How does an antibody grip a surface where flexible, sulfur-bearing side chains sit beside charged ones? On this copper chaperone from Bacillota, the site combines methionines and cysteines, a helix bearing alanines, histidines and lysine, and a stretch of accessible backbone. A binder has to cover the greasy parts while leaving the polar groups with partners. Every gain, loss and lack of change described here, like every structure, is a computational estimate rather than a measurement.

The target sequence is: MVKTILKIEGMMCGMCESHINAAIRKHFDVKKVKSSHKKGQTVIVSYEKIDTRALKKVIDETGYTLKSVEQSEDE

The starting antibody Fv is: VH: QVQLVQSGAEVKKPGASVKVSCKAFGYTFTDNVMHWVRQAPGQGLEWVGWINPGDGYKRYAQKFQGRVTMTRDTSISTAYMELSRLRSDDTAVYYCARALISRPFAYPSWGQGTMVTVSS VL: DIQMTQSPSSVSASVGDRVTIACQASQYIFDFLNWYQQRPGKAPQLLIYKATNLHSGVPSRFSGSGSGTDFTLTINSLQPEDFATYYCQQFLLVPFTFGGGTKLEIK

In silico complex, binder last:
């Protein structure tokens, strides 16, 4: 299992959270995704490591800005 | 009651710039987002971009990136859209449209539109 | 970019008719779609938010349905003030593209 933490600029509300979650589910095979506009953060749980350039492209296409990516493997 | 009042019609030559203003009334300017949408004569609607007046965060459609600048002056509750290096196919009515911060992608309030004509 | 295709491009109808307008996205957009009405010479007005949610003050004869790629705006019992152009717009991915519009004309 891989945990990916995104720091994202531009989220303003629960709708922005749903928006980012939908875009991530559309483009990547993920077990869980949860976004928080208050933290400016999205947490992804997946079986495989996600390419950070692909993450940037997808987040940019939502109209938000990806600031940083942190990935860690569980186990 | 919510109202958006835009600046008047502009006639420009190719290569010039235009700056359209949108003054907001009847709501807290910094607790809402502003979109810009244009409509060429007899044509459909085209999204140009958005700005969050609260923090200045903005995004533009890629086709306008490098030519459009969206700004705001919070002291007078006014949003601006500036389009540079104008061409004839930039001739359109330009609308500002307000979205609630809780529903930032639906536009319940629109300005009256500003006709920008680009002719040689 | 996500392309939004509306059909028909125009329709003639009578007061009291039921009218259905279709909107199709070139990619899956979940329910991230709005509907707008534009009367001649006026700014657009929001009808429906997020595929199915009727905007405050919009008459209940308007309804939206669909998800994924296929969406429908339905007008039950057409009224004289409904003769306008209707636009769908997706808001999943930038640029937030509109459909080409459907012009509703009086028969």
């Amino acid at each position: 299992m891989v945990k990916t933490i995104l720091k994202i600029e531009g989220m303003m509300c629960g709708m922005c959270e749903s928006h980012i979650n939908a875009a991530i589910r559309k483009h990547f095979d993920v077990k869980k995704v949860k976004s928080s506009h208050k933290k400016g953060q999205t947490v992804i749980v997946s079986y495989e490591k996600i390419d950070t350039r692909a993450l940037k492209k997808v987040i940019d296409e939502t109209g938000y800005t990806l600031k940083s990516v942190e990935q860690s493997e569980d186990e | 009651q919510v109202q958006l009042v835009q600046s008047g019609a502009e006639v420009k030559k190719p290569g010039a710039s235009v700056k359209v203003s949108c003054k907001a009334f009847g709501y807290t300017f910094t607790d809402n987002v502003m979109h810009w949408v244009r409509q060429a004569p007899g044509q459909g609607l085209e999204w140009v971009g958005w700005i969050n007046p609260g923090d200045g965060y903005k995004r533009y459609a890629q086709k306008f990136q490098g030519r459009v600048t969206m700004t705001r002056d919070t002291s007078i509750s006014t949003a601006y859209m500036e389009l540079s290096r104008l061409r004839s196919d930039d001739t359109a009515v330009y609308y500002c449209a307000r979205a609630l911060i809780s529903r930032p992608f639906a536009y319940p309030s629109w300005g009256q539109g500003t006709m920008v004509t680009v002719s040689s | 970019d996500i392309q939004m295709t509306q059909s028909p491009s125009s329709v003639s109808a009578s007061v009291g008719d039921r009218v259905t307008i279709a909107c199709q996205a070139s990619q899956y957009i979940f329910d991230f779609l709005n509907w707008y009405q534009q009367r001649p010479g006026k700014a657009p007005q929001l009808l429906i938010y997020k595929a199915t949610n009727l905007h405050s003050g919009v008459p209940s004869r308007f309804s939206g349905s669909g998800s994924g790629t296929d969406f429908t705006l339905t007008i039950n019992s057409l009224q004289p003030e409904d003769f306008a152009t209707y636009y769908c717009q997706q808001f999943l991915l930038v640029p937030f593209t509109f459909g080409g519009g459907t012009k509703l004309e009086i028969k």

Residues are numbered sequentially along each chain, not by an antibody scheme. Each round makes one or more swaps in the parent, the best design so far.

What happens with heavy-chain Pro104→Tyr, in CDR-H3? The swap is predicted to be strongly deleterious. Proline nestles against the target's Met12, Cys13 and Met15, whereas the tyrosine variant cannot be placed reliably. A compact ring that restrains the loop probably suits this spot better than a bulky aromatic, and proline stays.

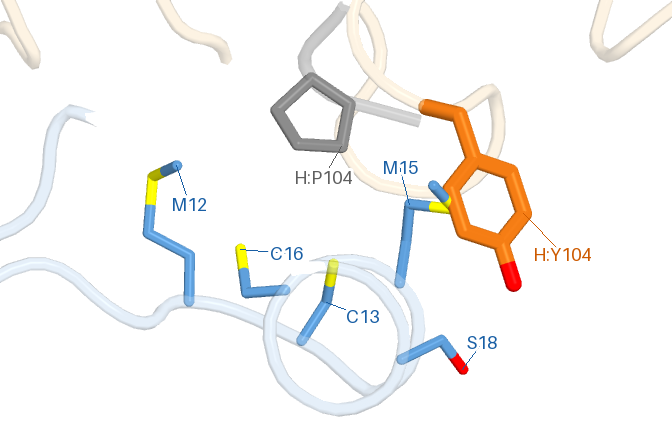
Heavy-chain Pro104→Tyr is laid onto the parent's pose near target Met12, Cys13 and Met15, with the old side chain gray, the new one orange and target residues blue. Here and below, any dashes link polar atoms that lie close in one sampled model; only those that persist from model to model count as bonds in the text.

How does light-chain Phe30→Met fare in CDR-L1? It is computed to be neutral, so the parent stands. Both side chains lie against target Ala22 and Lys26, suggesting that either hydrophobic shape serves. Nearby, Lys26 gains contact with light-chain Leu92 and loses its hydrogen bond to the backbone of light-chain Tyr28.

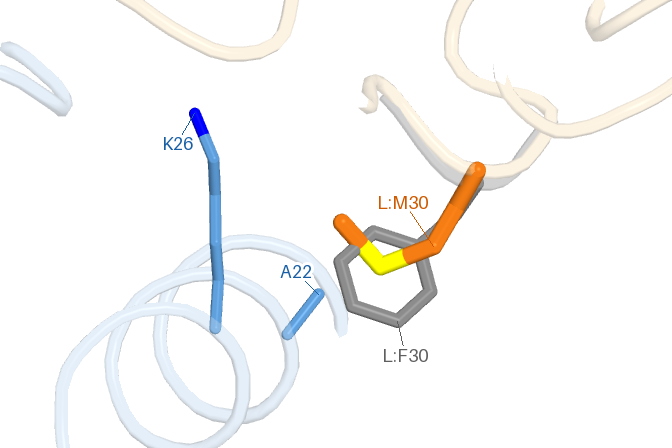
Light-chain Phe30→Met is shown beside target Ala22 and Lys26.

What about light-chain Tyr28→Gly, in the same loop? The predicted effect is again neutral, and the swap is not kept. This position hydrogen-bonds to target Lys26 through its backbone, which glycine also does, so the ring appears dispensable.

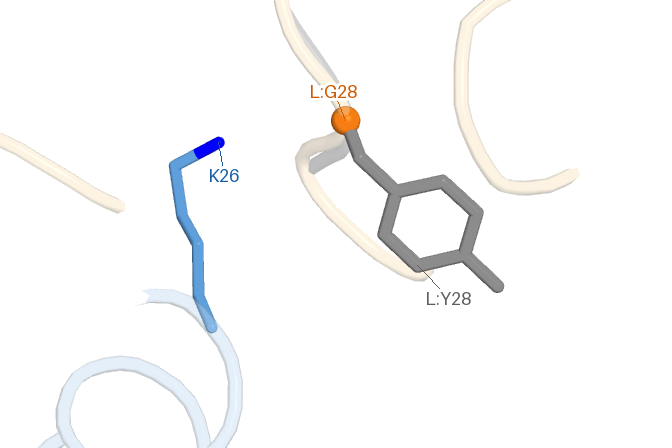
Light-chain Tyr28→Gly appears with target Lys26.

What does light-chain Leu92→Phe do in CDR-L3? It is computed to be strongly favorable, and this variant becomes the parent. Leucine offers a backbone hydrogen bond to target His19. Phenylalanine keeps that bond and also settles against His19, Ala22, Ala23 and Lys26. The small alanines plausibly leave room for a broad ring to lie on the helix, flanked by histidine and the hydrocarbon stem of lysine.

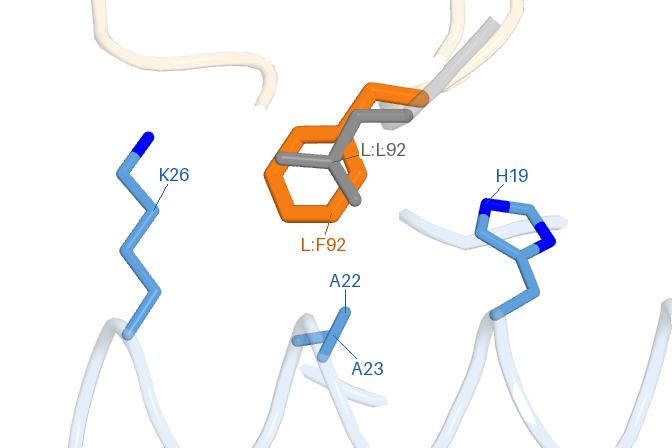
Light-chain Leu92→Phe is shown with target His19, Ala22, Ala23 and Lys26.

And heavy-chain Arg103→Asn, in CDR-H3? This variant is expected to be a stronger binder and takes over as parent. Arginine has no stable contact, and asparagine only grazes target Met15. Elsewhere, heavy-chain Phe105 trades target Tyr64 for Cys16, among other shifts, but the contacts do not clearly explain the gain.

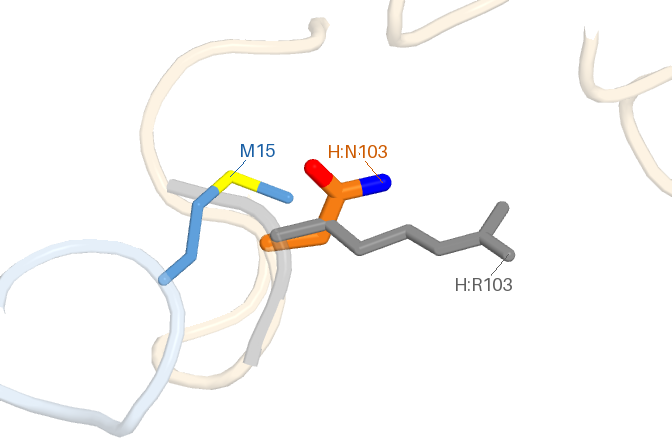
Heavy-chain Arg103→Asn is drawn near target Met15.

What comes of combining light-chain Phe92→Leu, Leu93→Phe and Val94→Ile? Together they are predicted to be neutral, leaving the parent in place. Position 92 gives up its side-chain contacts with the helix. Meanwhile, Phe93 adds target Ala23 and His27 to leucine's Glu61 and Thr62, and Ile94 leans on target Glu61 and Gly63. Gains along CDR-L3 may offset the lost ring.

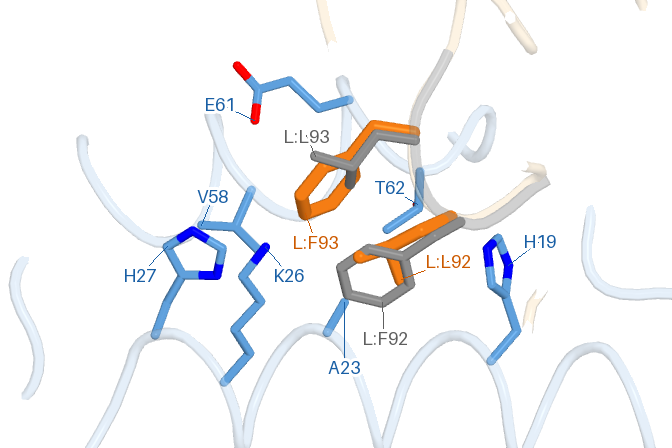
Light-chain Phe92→Leu and Leu93→Phe appear with target His19, Ala23, Lys26, His27, Glu61 and Thr62.

How does heavy-chain Asn52→Asp play out in CDR-H2? It is computed to be strongly unfavorable and is dropped. Asparagine rests against target Met12, which aspartate hardly reaches, and heavy-chain Tyr57 loses contact with target Tyr64. The two side chains are similar in size, so the likely cost is placing a negative charge beside a nonpolar methionine.

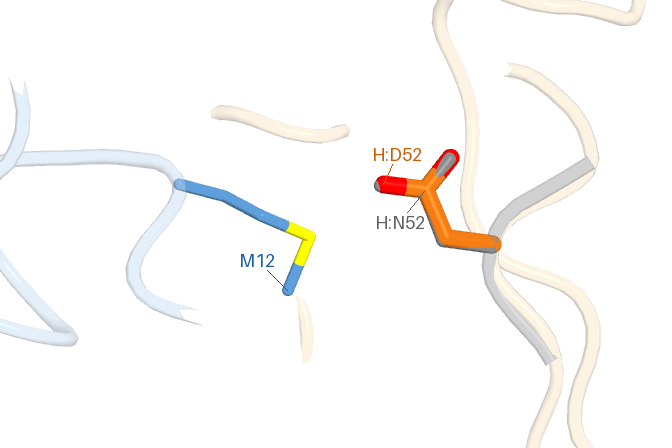
Heavy-chain Asn52→Asp is shown beside target Met12.

What if heavy-chain Asp55→Ser accompanies light-chain Phe30→Tyr and Leu93→Phe? The variant is expected to bind about as well as the parent, which stays. Neither residue at position 55, in CDR-H2, holds a lasting contact. Tyr30 adds a hydrogen bond to the backbone of target Lys26, and Phe93 reaches target His27, but heavy-chain contacts with target Asp60 and Cys16 are lost. New contacts need not add up to a better design.

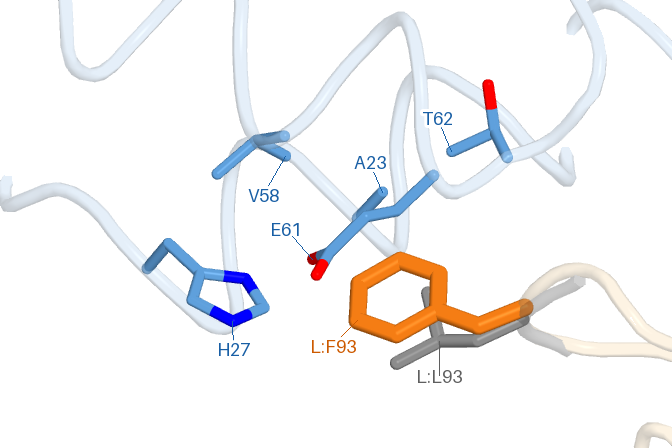
Light-chain Leu93→Phe is drawn with target Ala23, His27, Glu61 and Thr62.

What is the effect of light-chain Phe91→Glu, in CDR-L3? It is predicted to be strongly deleterious, so phenylalanine remains. The backbone hydrogen bond to target His19 gives way to a glancing contact. Glutamate has the same backbone atoms, which suggests that adding charge or removing the ring disturbs how the loop sits.

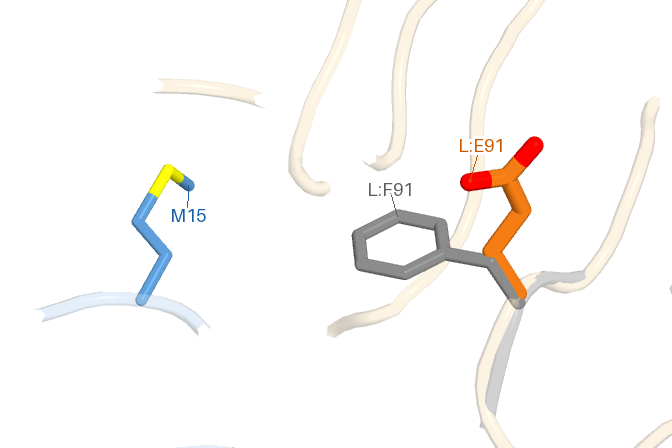
Light-chain Phe91→Glu appears near target Met15.

How does light-chain Phe91→Tyr compare? This swap is computed to be neutral and is not carried forward. The backbone bond to target His19 survives. Taken together, the two rounds suggest that an aromatic ring here supports the loop, with room for a hydroxyl.

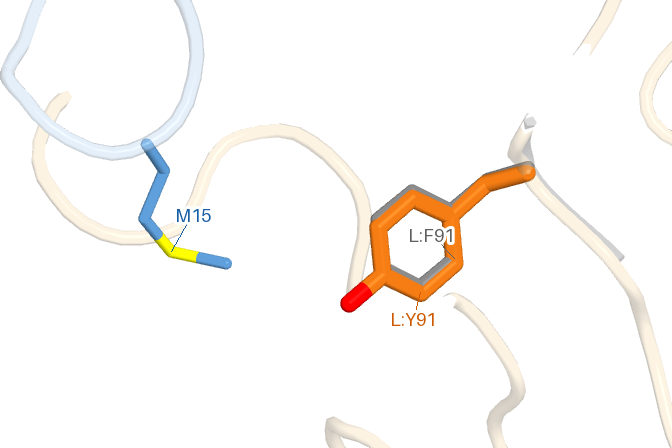
Light-chain Phe91→Tyr appears near target Met15.

What follows from light-chain Phe32→Met, in CDR-L1? Predicted binding is essentially unchanged, and the parent is retained. Methionine keeps the contact with target His19 but loses Ala22, while heavy-chain Asn103 and Phe105 close in on target Met15. Another hydrophobic side chain seems able to stand in for this ring.

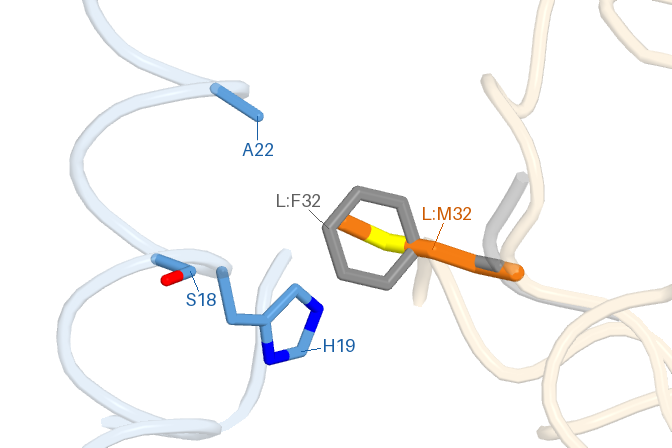
Light-chain Phe32→Met is shown with target Ser18, His19 and Ala22.

Where do heavy-chain Asn103→Arg and Tyr107→Phe lead when joined by light-chain Phe92→Leu? The result is expected to be a much weaker binder and is set aside. Leu92 loses the ring's contacts with target Ala22, Ala23 and Lys26, and neither new CDR-H3 residue engages the target steadily. Undoing both earlier gains probably explains the drop, though the effect of position 107 cannot be separated.

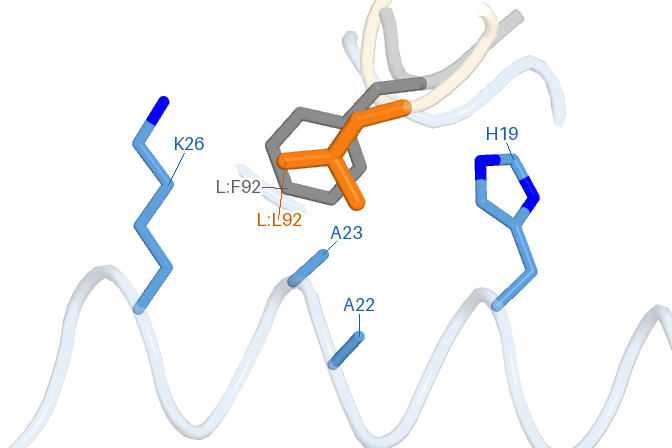
Light-chain Phe92→Leu is drawn with target His19, Ala22, Ala23 and Lys26.

What about heavy-chain Trp50→Phe with light-chain Leu93→Tyr and Phe96→Gln? The combination is predicted to be beneficial, and all three swaps enter the parent. Tyr93 keeps leucine's contacts with target Glu61 and Thr62 and adds hydrogen bonds to Lys26 and His27. In CDR-H2, Phe50 still covers target Met12, while in CDR-L3, Gln96 gives up a marginal touch on target Thr62. Tyrosine's hydroxyl is an appealing explanation, but no swap here is tested alone.

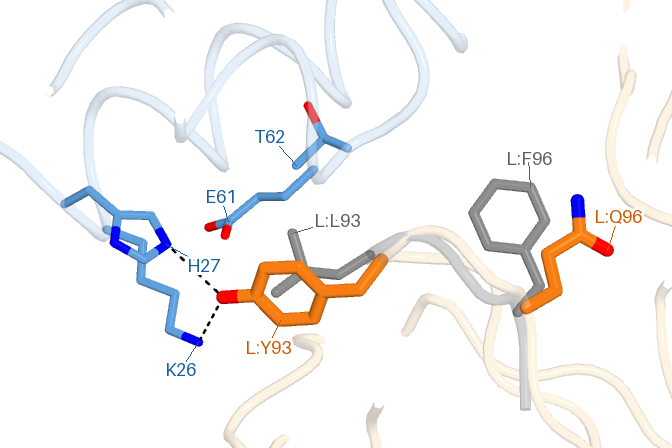
Light-chain Leu93→Tyr and Phe96→Gln appear with target Lys26, His27, Glu61 and Thr62.

How does light-chain Tyr93→Trp fare? It is computed to be unfavorable, so tyrosine stays. Tryptophan touches target Lys26, His27 and Glu61 but makes neither of tyrosine's hydrogen bonds, and the backbone bond from light-chain Tyr28 to Lys26 also disappears. This polar patch seems to reward a well-placed hydroxyl more than a larger ring.

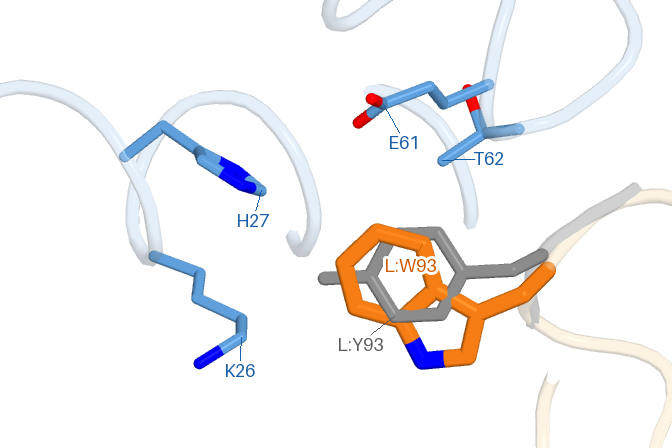
Light-chain Tyr93→Trp is shown among target Lys26, His27, Glu61 and Thr62.

What happens when heavy-chain Ile101→Tyr joins light-chain Phe30→Tyr and Phe92→Leu? The set is predicted to be strongly deleterious and is discarded. In CDR-H3, isoleucine sits against target Met12, whereas tyrosine merely brushes Cys13, and heavy-chain Pro104 loses Met12 too. Leu92 gives up the ring's contacts with target His19, Ala22, Ala23 and Thr62. New hydrogen bonds from Tyr30 to the backbone of target Ala22 and Lys26 apparently cannot make up for losses on both patches.

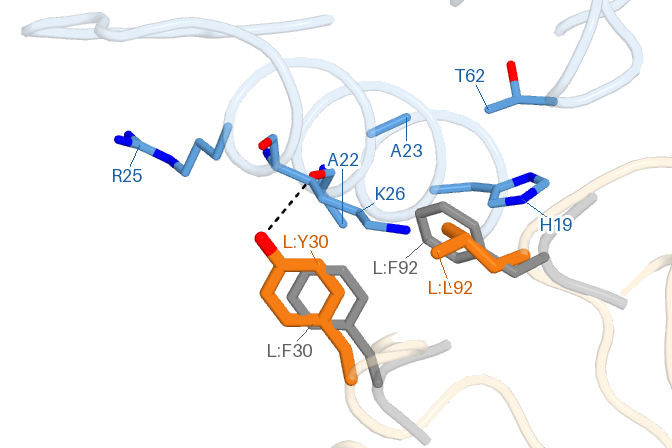
Light-chain Phe92→Leu and Phe30→Tyr are drawn with target His19, Ala22, Ala23, Lys26 and Thr62.

And if light-chain Phe30→Tyr and Phe92→Leu come with heavy-chain Asn103→Asp instead? This too is expected to be a much weaker binder, and the parent holds. The light-chain positions make the same trade as before, while aspartate largely loses asparagine's contact with target Met15. The missing Phe92 ring is a suspect in both rounds, and charge beside methionine may add to the cost.

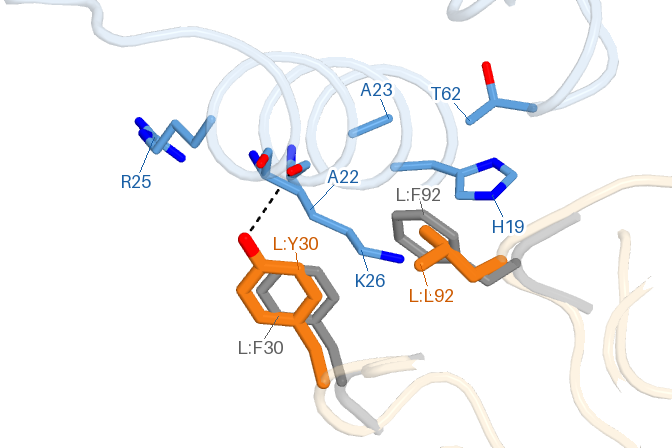
Light-chain Phe92→Leu and Phe30→Tyr are shown in this variant near target His19, Ala22, Ala23, Lys26 and Thr62.

What do heavy-chain Tyr57→Gln and Asn103→Leu do alongside light-chain Phe32→Ile? They are computed to be strongly unfavorable and are not kept. In the parent, Tyr57 of CDR-H2 lies against target Glu9 and Gly10 and hydrogen-bonds to Gly63 and Thr65, while Asn103 meets target Met15 and Phe32 meets target His19. The variant has no trustworthy modelled arrangement, so its contacts are unknown. Losing the tyrosine's network is a plausible cause, but the other swaps may share the blame.

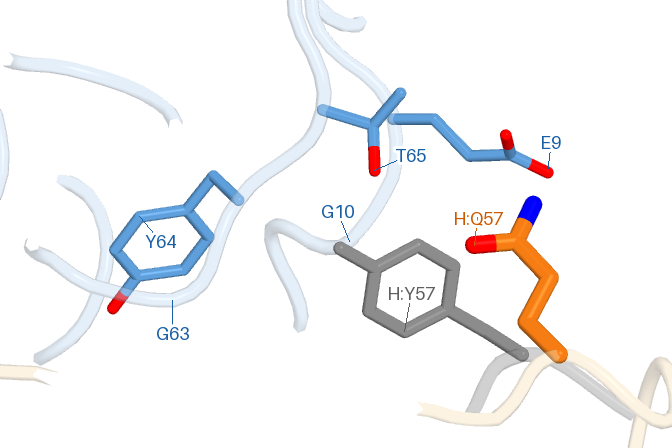
Heavy-chain Tyr57→Gln is laid onto the parent's pose beside target Glu9, Gly10, Gly63, Tyr64 and Thr65.

The best design overall comes from round thirteen. It carries heavy-chain Trp50→Phe and Arg103→Asn with light-chain Leu92→Phe, Leu93→Tyr and Phe96→Gln. Its interface is modelled with confidence, and it is expected to be a much stronger binder than the start.

Its sequence is: VH: QVQLVQSGAEVKKPGASVKVSCKAFGYTFTDNVMHWVRQAPGQGLEWVGFINPGDGYKRYAQKFQGRVTMTRDTSISTAYMELSRLRSDDTAVYYCARALISNPFAYPSWGQGTMVTVSS VL: DIQMTQSPSSVSASVGDRVTIACQASQYIFDFLNWYQQRPGKAPQLLIYKATNLHSGVPSRFSGSGSGTDFTLTINSLQPEDFATYYCQQFFYVPQTFGGGTKLEIK

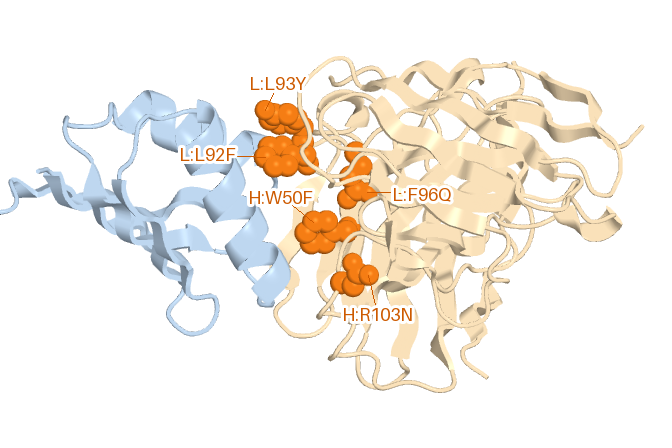
The whole final complex shows the target in pale blue and the binder in pale orange, with side chains that differ from the start as orange spheres.

What does this target want from a binder? Along the helix from His19 to His27, the predictions favor phenylalanine at light-chain 92 to cover the alanines, and tyrosine at light-chain 93 to hydrogen-bond with target Lys26 and His27. They favor an aromatic at light-chain 91, while light-chain 28 tolerates glycine and positions 30 and 32 each accept methionine.

Around target Met12, the favored design keeps a snug, uncharged enclosure of heavy-chain Val33, Phe50, Asn52, Ile101 and Pro104, with Asn103 beside target Met15. Heavy-chain Tyr57 and Arg59, along with the backbone of light-chain Val94, supply hydrogen bonds to the target backbone between Asp60 and Thr65. The predictions argue against acidic side chains at heavy-chain 52 or light-chain 91, tyrosine in place of heavy-chain Pro104, tryptophan at light-chain 93, and giving up the light-chain Phe92 ring without compensating contacts nearby.